# Nanobody mutations at a helical site on a Euzebya MoaD/ThiS family protein

A proline sits among the helices of this site on the target, a MoaD/ThiS family protein from Euzebya, with threonines, a valine and several charged side chains nearby. The binder is a 119-residue nanobody. All structures and binding changes described here are computed, not measured.

Target sequence: MASTTVRLPGVLRPAIGGVREVSVNGTTVREAVEDLCRQHPTLTVRLFDEDGHLRRHVLCVHNGATTRLDDELALADGDELAILPAVSGG

Starting nanobody: EVQLVESGGGLVQPGGSLRLSCAASGRLSSILGMGWFRQAPGQEREFVALISRKREETDYSDSAKGRFTISRDNAKNTVYLQMNSLKPEDTGVYFCAAIRPQSMTIDYWGQGTQVTVSS

In silico complex, binder last:
Amino acid sequence: MASTTVRLPGVLRPAIGGVREVSVNGTTVREAVEDLCRQHPTLTVRLFDEDGHLRRHVLCVHNGATTRLDDELALADGDELAILPAVSGG
Amino acid sequence: EVQLVESGGGLVQPGGSLRLSCAASGRLSSILGMGWFRQAPGQEREFVALISRKREETDYSDSAKGRFTISRDNAKNTVYLQMNSLKPEDTGVYFCAAIRPQSMTIDYWGQGTQVTVSS
Repeated sequence: MASTTVRLPGVLRPAIGGVREVSVNGTTVREAVEDLCRQHPTLTVRLFDEDGHLRRHVLCVHNGATTRLDDELALADGDELAILPAVSGG
Repeated sequence: EVQLVESGGGLVQPGGSLRLSCAASGRLSSILGMGWFRQAPGQEREFVALISRKREETDYSDSAKGRFTISRDNAKNTVYLQMNSLKPEDTGVYFCAAIRPQSMTIDYWGQGTQVTVSS
């Protein structure tokens, strides 16, 4: 079980009381994002579709690399996590 | 095992108001938040509003902001959606939904209540 902080984009902050970062725990990056959503259930609908997949217009960045959370990326203490809006193409 | 029962739907003229209710029963400790989705004929179900149980944080779709208010009565395990300034495009079946900690899916849905906004 590792601990880190998830940075959140400004568009999501009103849904979580205006905070910019949330401390999370997990053994994988996906588990850490799920922990984020358990702490702030409003984010569940914003980040995941009804089938539990990360929405296409949401990026999760782990140590500078994007992930779709479909794999078992290990989380280590001090890792960098951020949620970003994806640039959508027409 | 959670049951969600909606009420309060109906027919209303444009500019009117309705208040939807969703009563929850069963194993309520497994619920992190409750909210509303809606579905017009031939459309995908879309998010309307959500309120978290513990922090009482709220979120709204762009179409709901400023017109709809979600609230909670913890004593009755009931969530309300106050809908003001209703428009024909708000017409649809409104479903109550609940979020559990085990997955990022929505596993609990009510039966839906019809809202019709028409002259």

Numbering runs sequentially along each chain and follows no antibody scheme. Initially, binder L32, S52 and I99 surround the target proline, P41, while framework F37 and F47 cover target V45. Binder D59 and R45 form salt bridges with target R46 and E50, respectively. Each candidate is made from and compared with the parent, the best design so far.

## R55T+P101Y+M104T

Carrying R55T+P101Y+M104T, the binder is predicted to attach much less firmly. Binder positions 55 and 101 lose their hydrogen bonds to the backbone of target Q39 and R38, respectively, and the shorter T104 misses target C37. New contacts from binder S103 apparently cannot compensate.

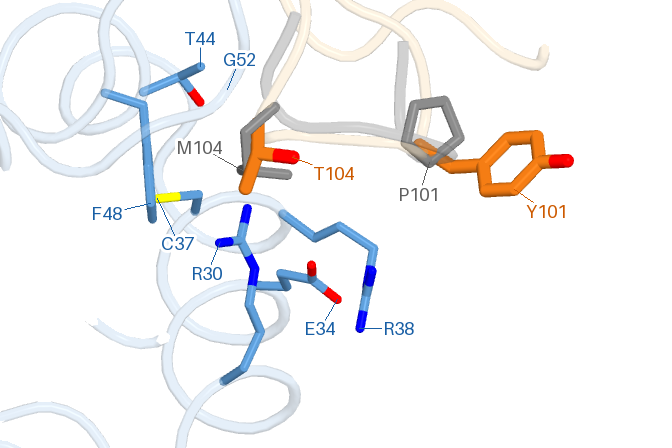
M104T and P101Y near target E34, C37, R38 and F48, with old side chains gray, new ones orange and target residues blue. Dashes in these pictures mark polar contacts in a single prediction; the description keeps to bonds found in a majority of the models.

## L32A+R55Y+P101V

For L32A+R55Y+P101V, the likely result is much worse binding. No reliable bound arrangement emerges. Alanine would remove much of binder L32's packing against target R38 and P41, but its share of the decline is unknown.

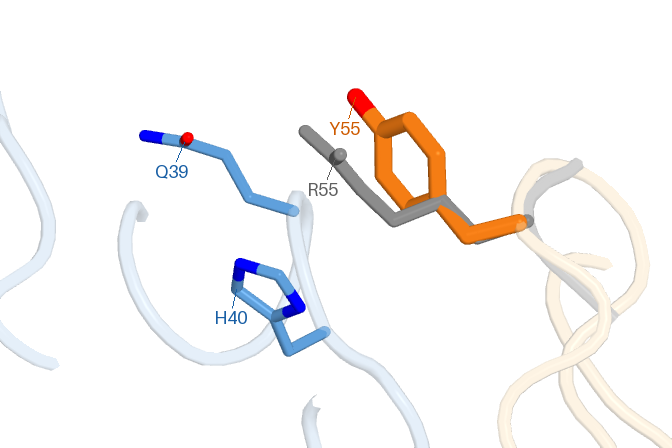
R55Y beside target Q39 and H40.

## R55H+E57S+M104Q

Following R55H+E57S+M104Q, the binder is expected to bind far less tightly. Its placement is uncertain. The mutations put at risk the parent's hydrogen bonds to target Q39 and H40 and its methionine packing against target C37 and F48.

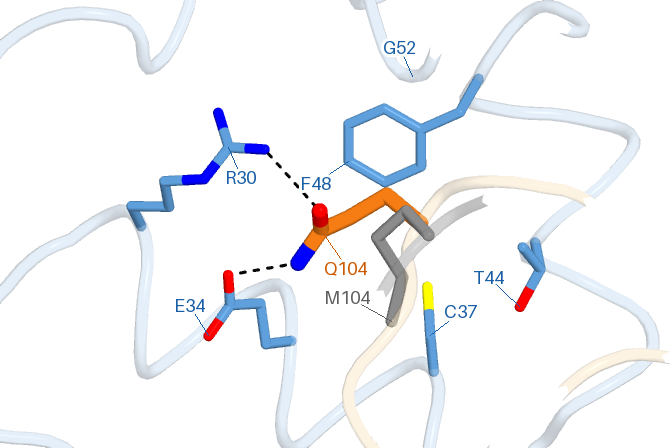
M104Q near target E34, C37 and F48.

## L28T+T105I

The L28T+T105I candidate performs worse than the parent in the prediction. Binder position 28 has no lasting contact in either form. T105 lies against target E50 and D51, whereas isoleucine retains only D51, perhaps because a nonpolar side chain suits this acidic loop poorly.

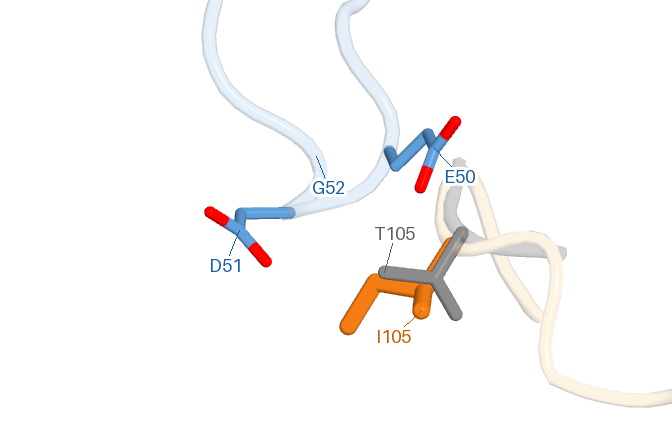
T105I beside target E50, D51 and G52.

## I99F+I106R

Predicted affinity declines sharply with I99F+I106R. The bulkier F99 trades target P41 for V45. Binder R106 gains hydrogen bonds to the backbone of target F48 and D49 but approaches the target's own R55, so charge repulsion or crowding may outweigh those bonds.

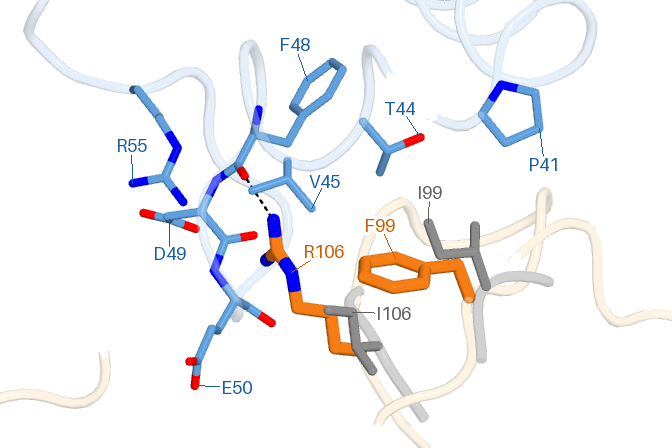
I106R and I99F near target P41, V45, F48, D49 and R55.

## I99V+P101L

With I99V+P101L, the binder is expected to hold the target much less firmly. V99 keeps target T44 but loses P41. L101 still rests against target R38 without the backbone hydrogen bond, suggesting that proline's rigid ring helps position CDR3.

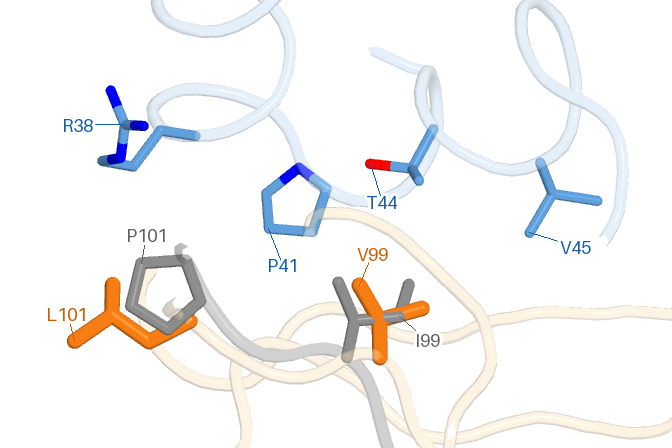
I99V and P101L near target R38, P41 and T44.

## R55G+T58Y+P101Y

R55G+T58Y+P101Y likely makes binding much worse. Glycine removes the contacts with target Q39 and H40, while binder Y58 only grazes the surface. Y101 again lacks the hydrogen bond to target R38, and either loss could contribute.

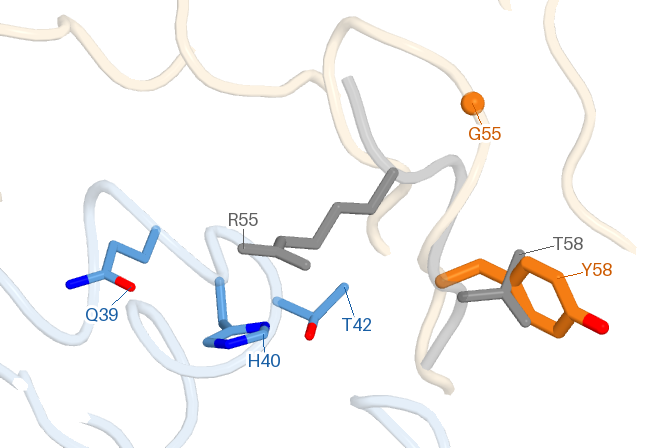
T58Y and R55G near target Q39, H40 and T42.

## M104T+T105I+D107Y

After M104T+T105I+D107Y, the binder is predicted to bind more tightly, and this candidate becomes the parent. T104 largely withdraws, while I105 leaves the acidic loop for target E34, T44 and F48, partly filling methionine's former place. Where binder D107 had no stable contact, tyrosine lies against target V45, D49 and E50 and hydrogen-bonds to the F48 backbone.

M104T and T105I each appear in an earlier, weaker candidate, so the gain may depend on Y107 or on the joint rearrangement of CDR3.

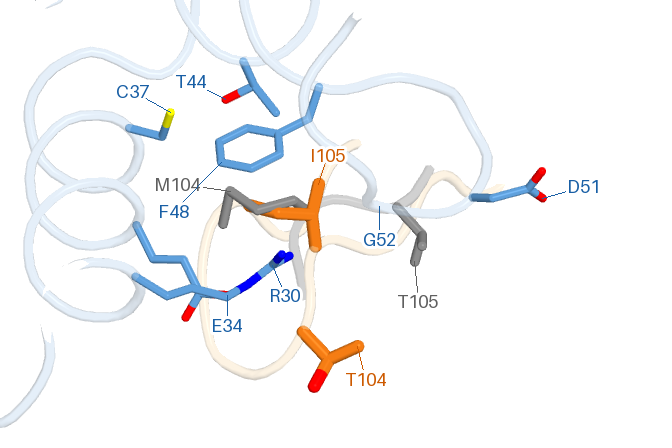
T105I and M104T near target E34, C37, T44 and F48.

## I99V+S103P

The I99V+S103P candidate outperforms the parent in modelled binding and replaces it. Valine preserves the contact with target T44, position 103 still only brushes target E34, and binder I105 now reaches target G52. Proline may stiffen the loop favorably. The tolerance of valine here points toward P101L as the earlier liability, although the parent differs.

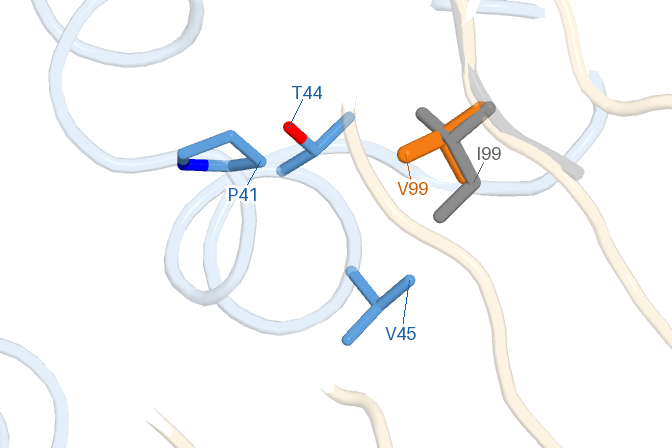
I99V near target P41, T44 and V45.

## K54G+I106R

Computed affinity improves with K54G+I106R, and both mutations are carried forward. Neither position contacts the target consistently before or after, so the contacts do not explain the gain. In this background, binder R106 shows no close approach to target R55.

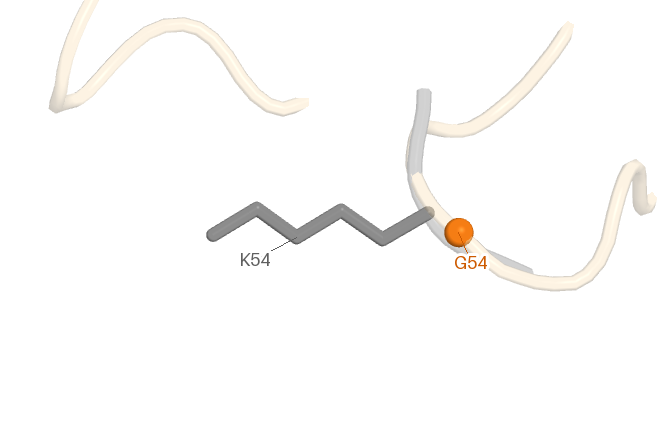
K54G, with no target residue close enough to be drawn.

## D59Y+Q102S+Y107H

Carrying D59Y+Q102S+Y107H, the binder is predicted to attach far less firmly. It cannot be placed with confidence. Tyrosine cannot supply D59's salt bridge to target R46, and the smaller residues at 102 and 107 may weaken packing on target R38 and V45, respectively.

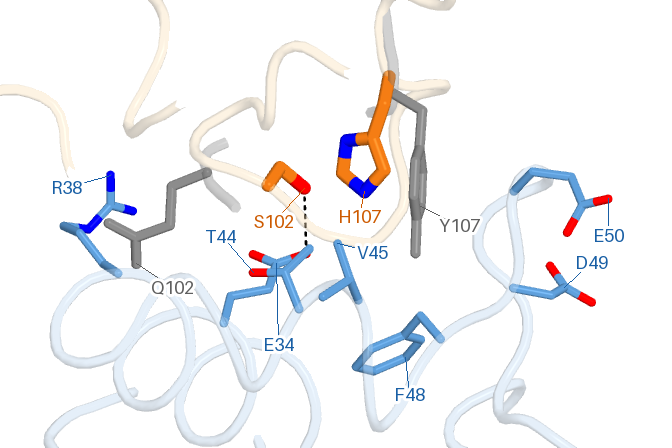
Y107H and Q102S near target E34, R38, V45 and F48.

## L50Y+P101K+I105V

Much worse binding is likely for L50Y+P101K+I105V. With no dependable complex, explanations are tentative. Tyrosine could crowd target T42 and V45, lysine could repel target R38, and valine could underfill the space beside target F48.

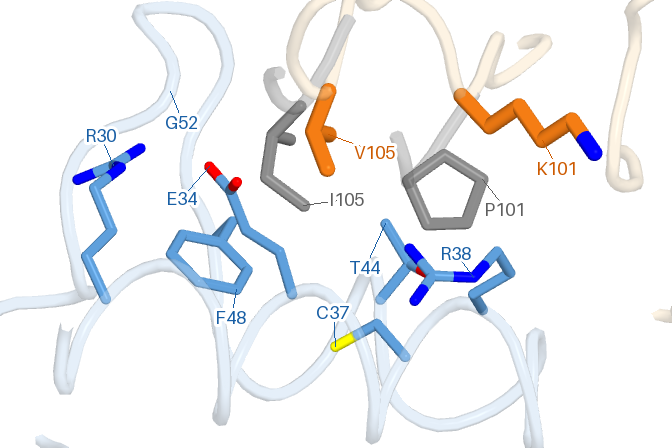
I105V and P101K near target C37, R38, T44 and F48.

## V99Q+I105L

Following V99Q+I105L, binding is expected to be much less tight. Q99 adds hydrogen bonds to target T44 and the P41 backbone, but L105 loses target E34 and T44, and binder F37 and L50 leave target V45. The polar gains seem a poor exchange for this packing.

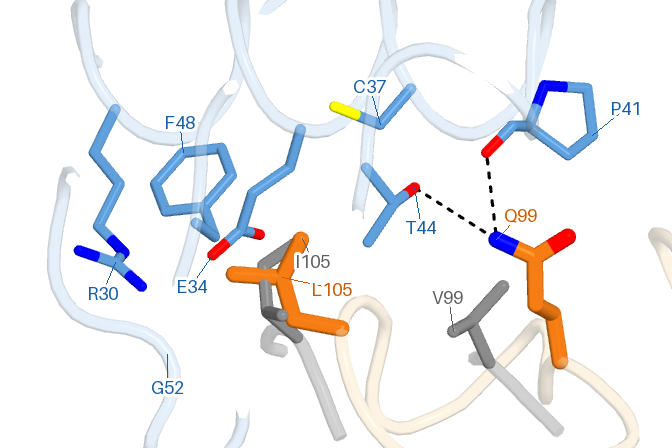
I105L and V99Q near target E34, P41, T44 and F48.

## L50Q+T104F

The L50Q+T104F candidate is predicted to perform far worse than the parent. Q50 keeps leucine's neighbors and adds a hydrogen bond to the target T42 backbone, yet burying an amide beside target V45 may be costly. F104 gains no real packing, and binder I105 loses target G52.

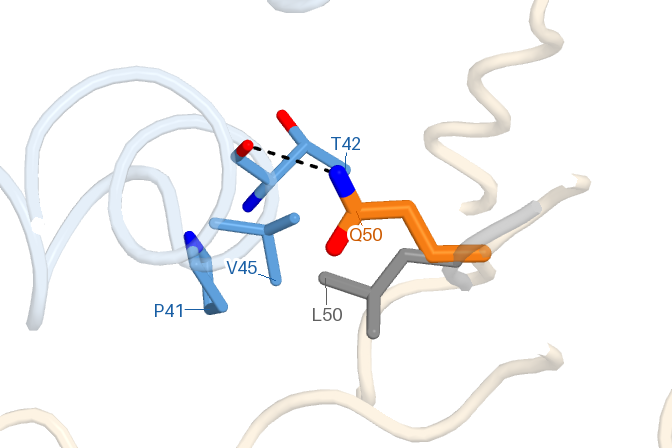
L50Q near target P41, T42 and V45.

## S52T+T58H

Predicted affinity is essentially unchanged by S52T+T58H, so the parent is retained. Threonine, small like serine, still meets target P41, and position 58 stays at the fringe near target A15 and T42. Binder L50 loses target V45 without evident cost.

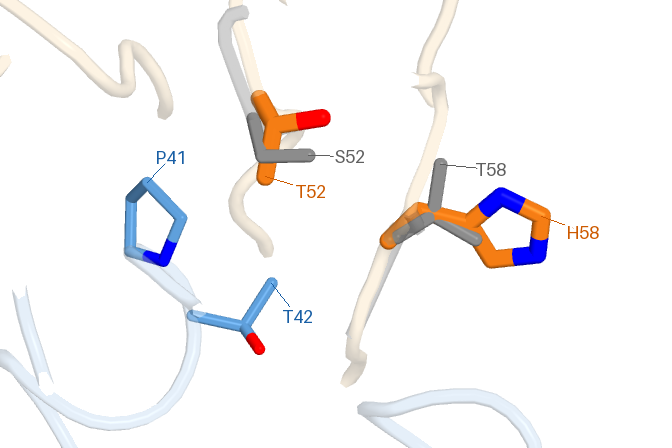
S52T and T58H beside target P41 and T42.

## E57S+D59M

With E57S+D59M, the binder is expected to attach much less firmly. S57 bonds to the target A15 backbone but gives up packing on target I16 and the hydrogen bond to H40. M59 touches target R46 without pairing with its charge, suggesting that one or both carboxylates matter.

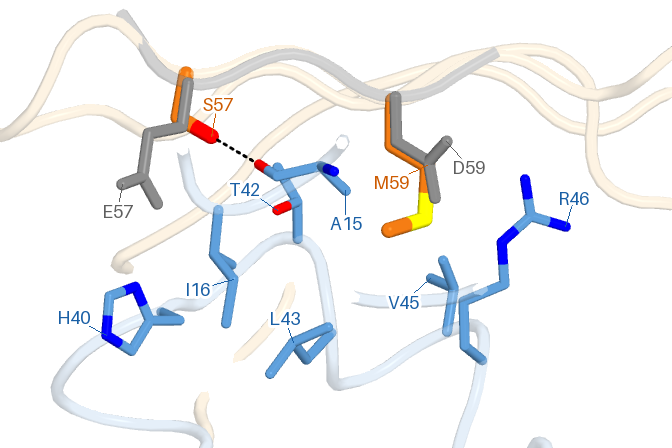
D59M and E57S near target A15, I16, H40 and R46.

## T58L+P101N

T58L+P101N likely weakens binding greatly. L58 remains peripheral, while N101 exchanges packing on target C37 and R38 for a hydrogen bond to the E34 backbone. The salt bridge from binder R45 to target E50 also disappears. Losing proline is the more plausible cause.

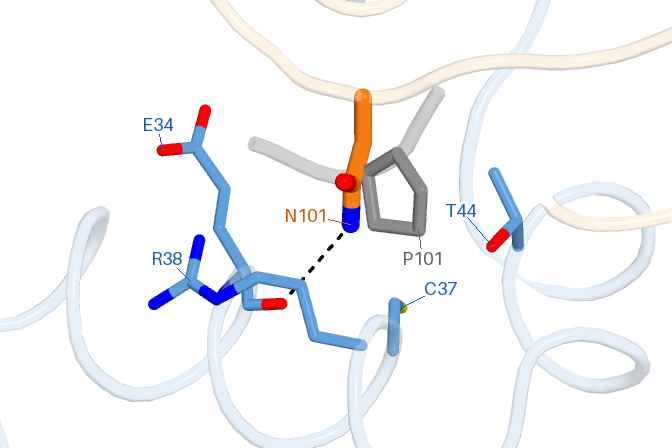
P101N near target E34, C37 and R38.

## E57I+Q102D+P103G

After E57I+Q102D+P103G, the binder is predicted to bind far less tightly. Isoleucine cannot make the hydrogen bond to target H40. D102 loses target E34 and R38, possibly through repulsion by E34, and glycine may loosen CDR3.

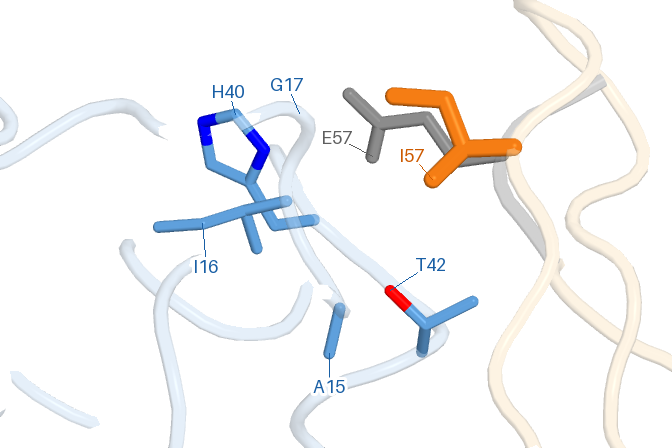
E57I near target A15, I16, H40 and T42.

## R55S+P101E

In modelled binding, R55S+P101E falls far below the parent. Binder R55 has no persistent contact in this parent, which directs suspicion to position 101. E101 forms a salt bridge with target R38 but sits near the negative E34, and binder Q102 loses contact with both.

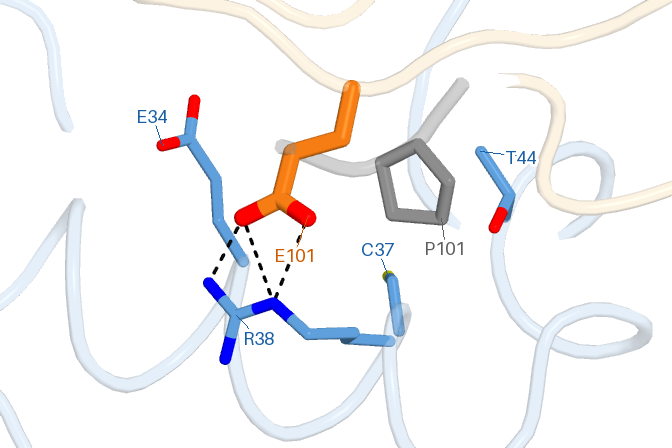
P101E near target E34, C37 and R38.

## The final design

The best design carries K54G+I99V+S103P+M104T+T105I+I106R+D107Y. It is predicted to bind far better than the starting nanobody, with a confidently modelled interface.

Final sequence: EVQLVESGGGLVQPGGSLRLSCAASGRLSSILGMGWFRQAPGQEREFVALISRGREETDYSDSAKGRFTISRDNAKNTVYLQMNSLKPEDTGVYFCAAVRPQPTIRYYWGQGTQVTVSS

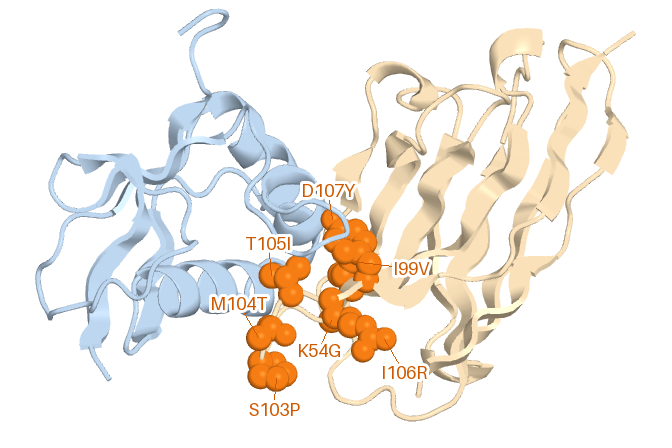
The final complex, with the target pale blue, the binder pale orange and side chains that differ from the start as orange spheres.

## What this target wants from a binder

The predictions favor nonpolar packing across target P41, T44, V45 and F48. Binder L32, F37, F47, L50 and V99 supply it, together with isoleucine at 105 and a tyrosine at 107 that also bonds to the target backbone. A small residue suits binder position 52, while proline at 101 and glutamine at 102 fit the target helix bearing E34 and R38. At the edges, the favored polar pairs are binder E57 with target H40, binder D59 with target R46, and binder R45 with target E50.

The predictions disfavor replacing binder P101, removing the acids at 57 and 59, or putting polar or aromatic side chains at 50 and 99. Extra hydrogen bonds do not appear to repay lost packing or nearby like charges. Because every candidate combines mutations, these preferences for individual positions remain inferences.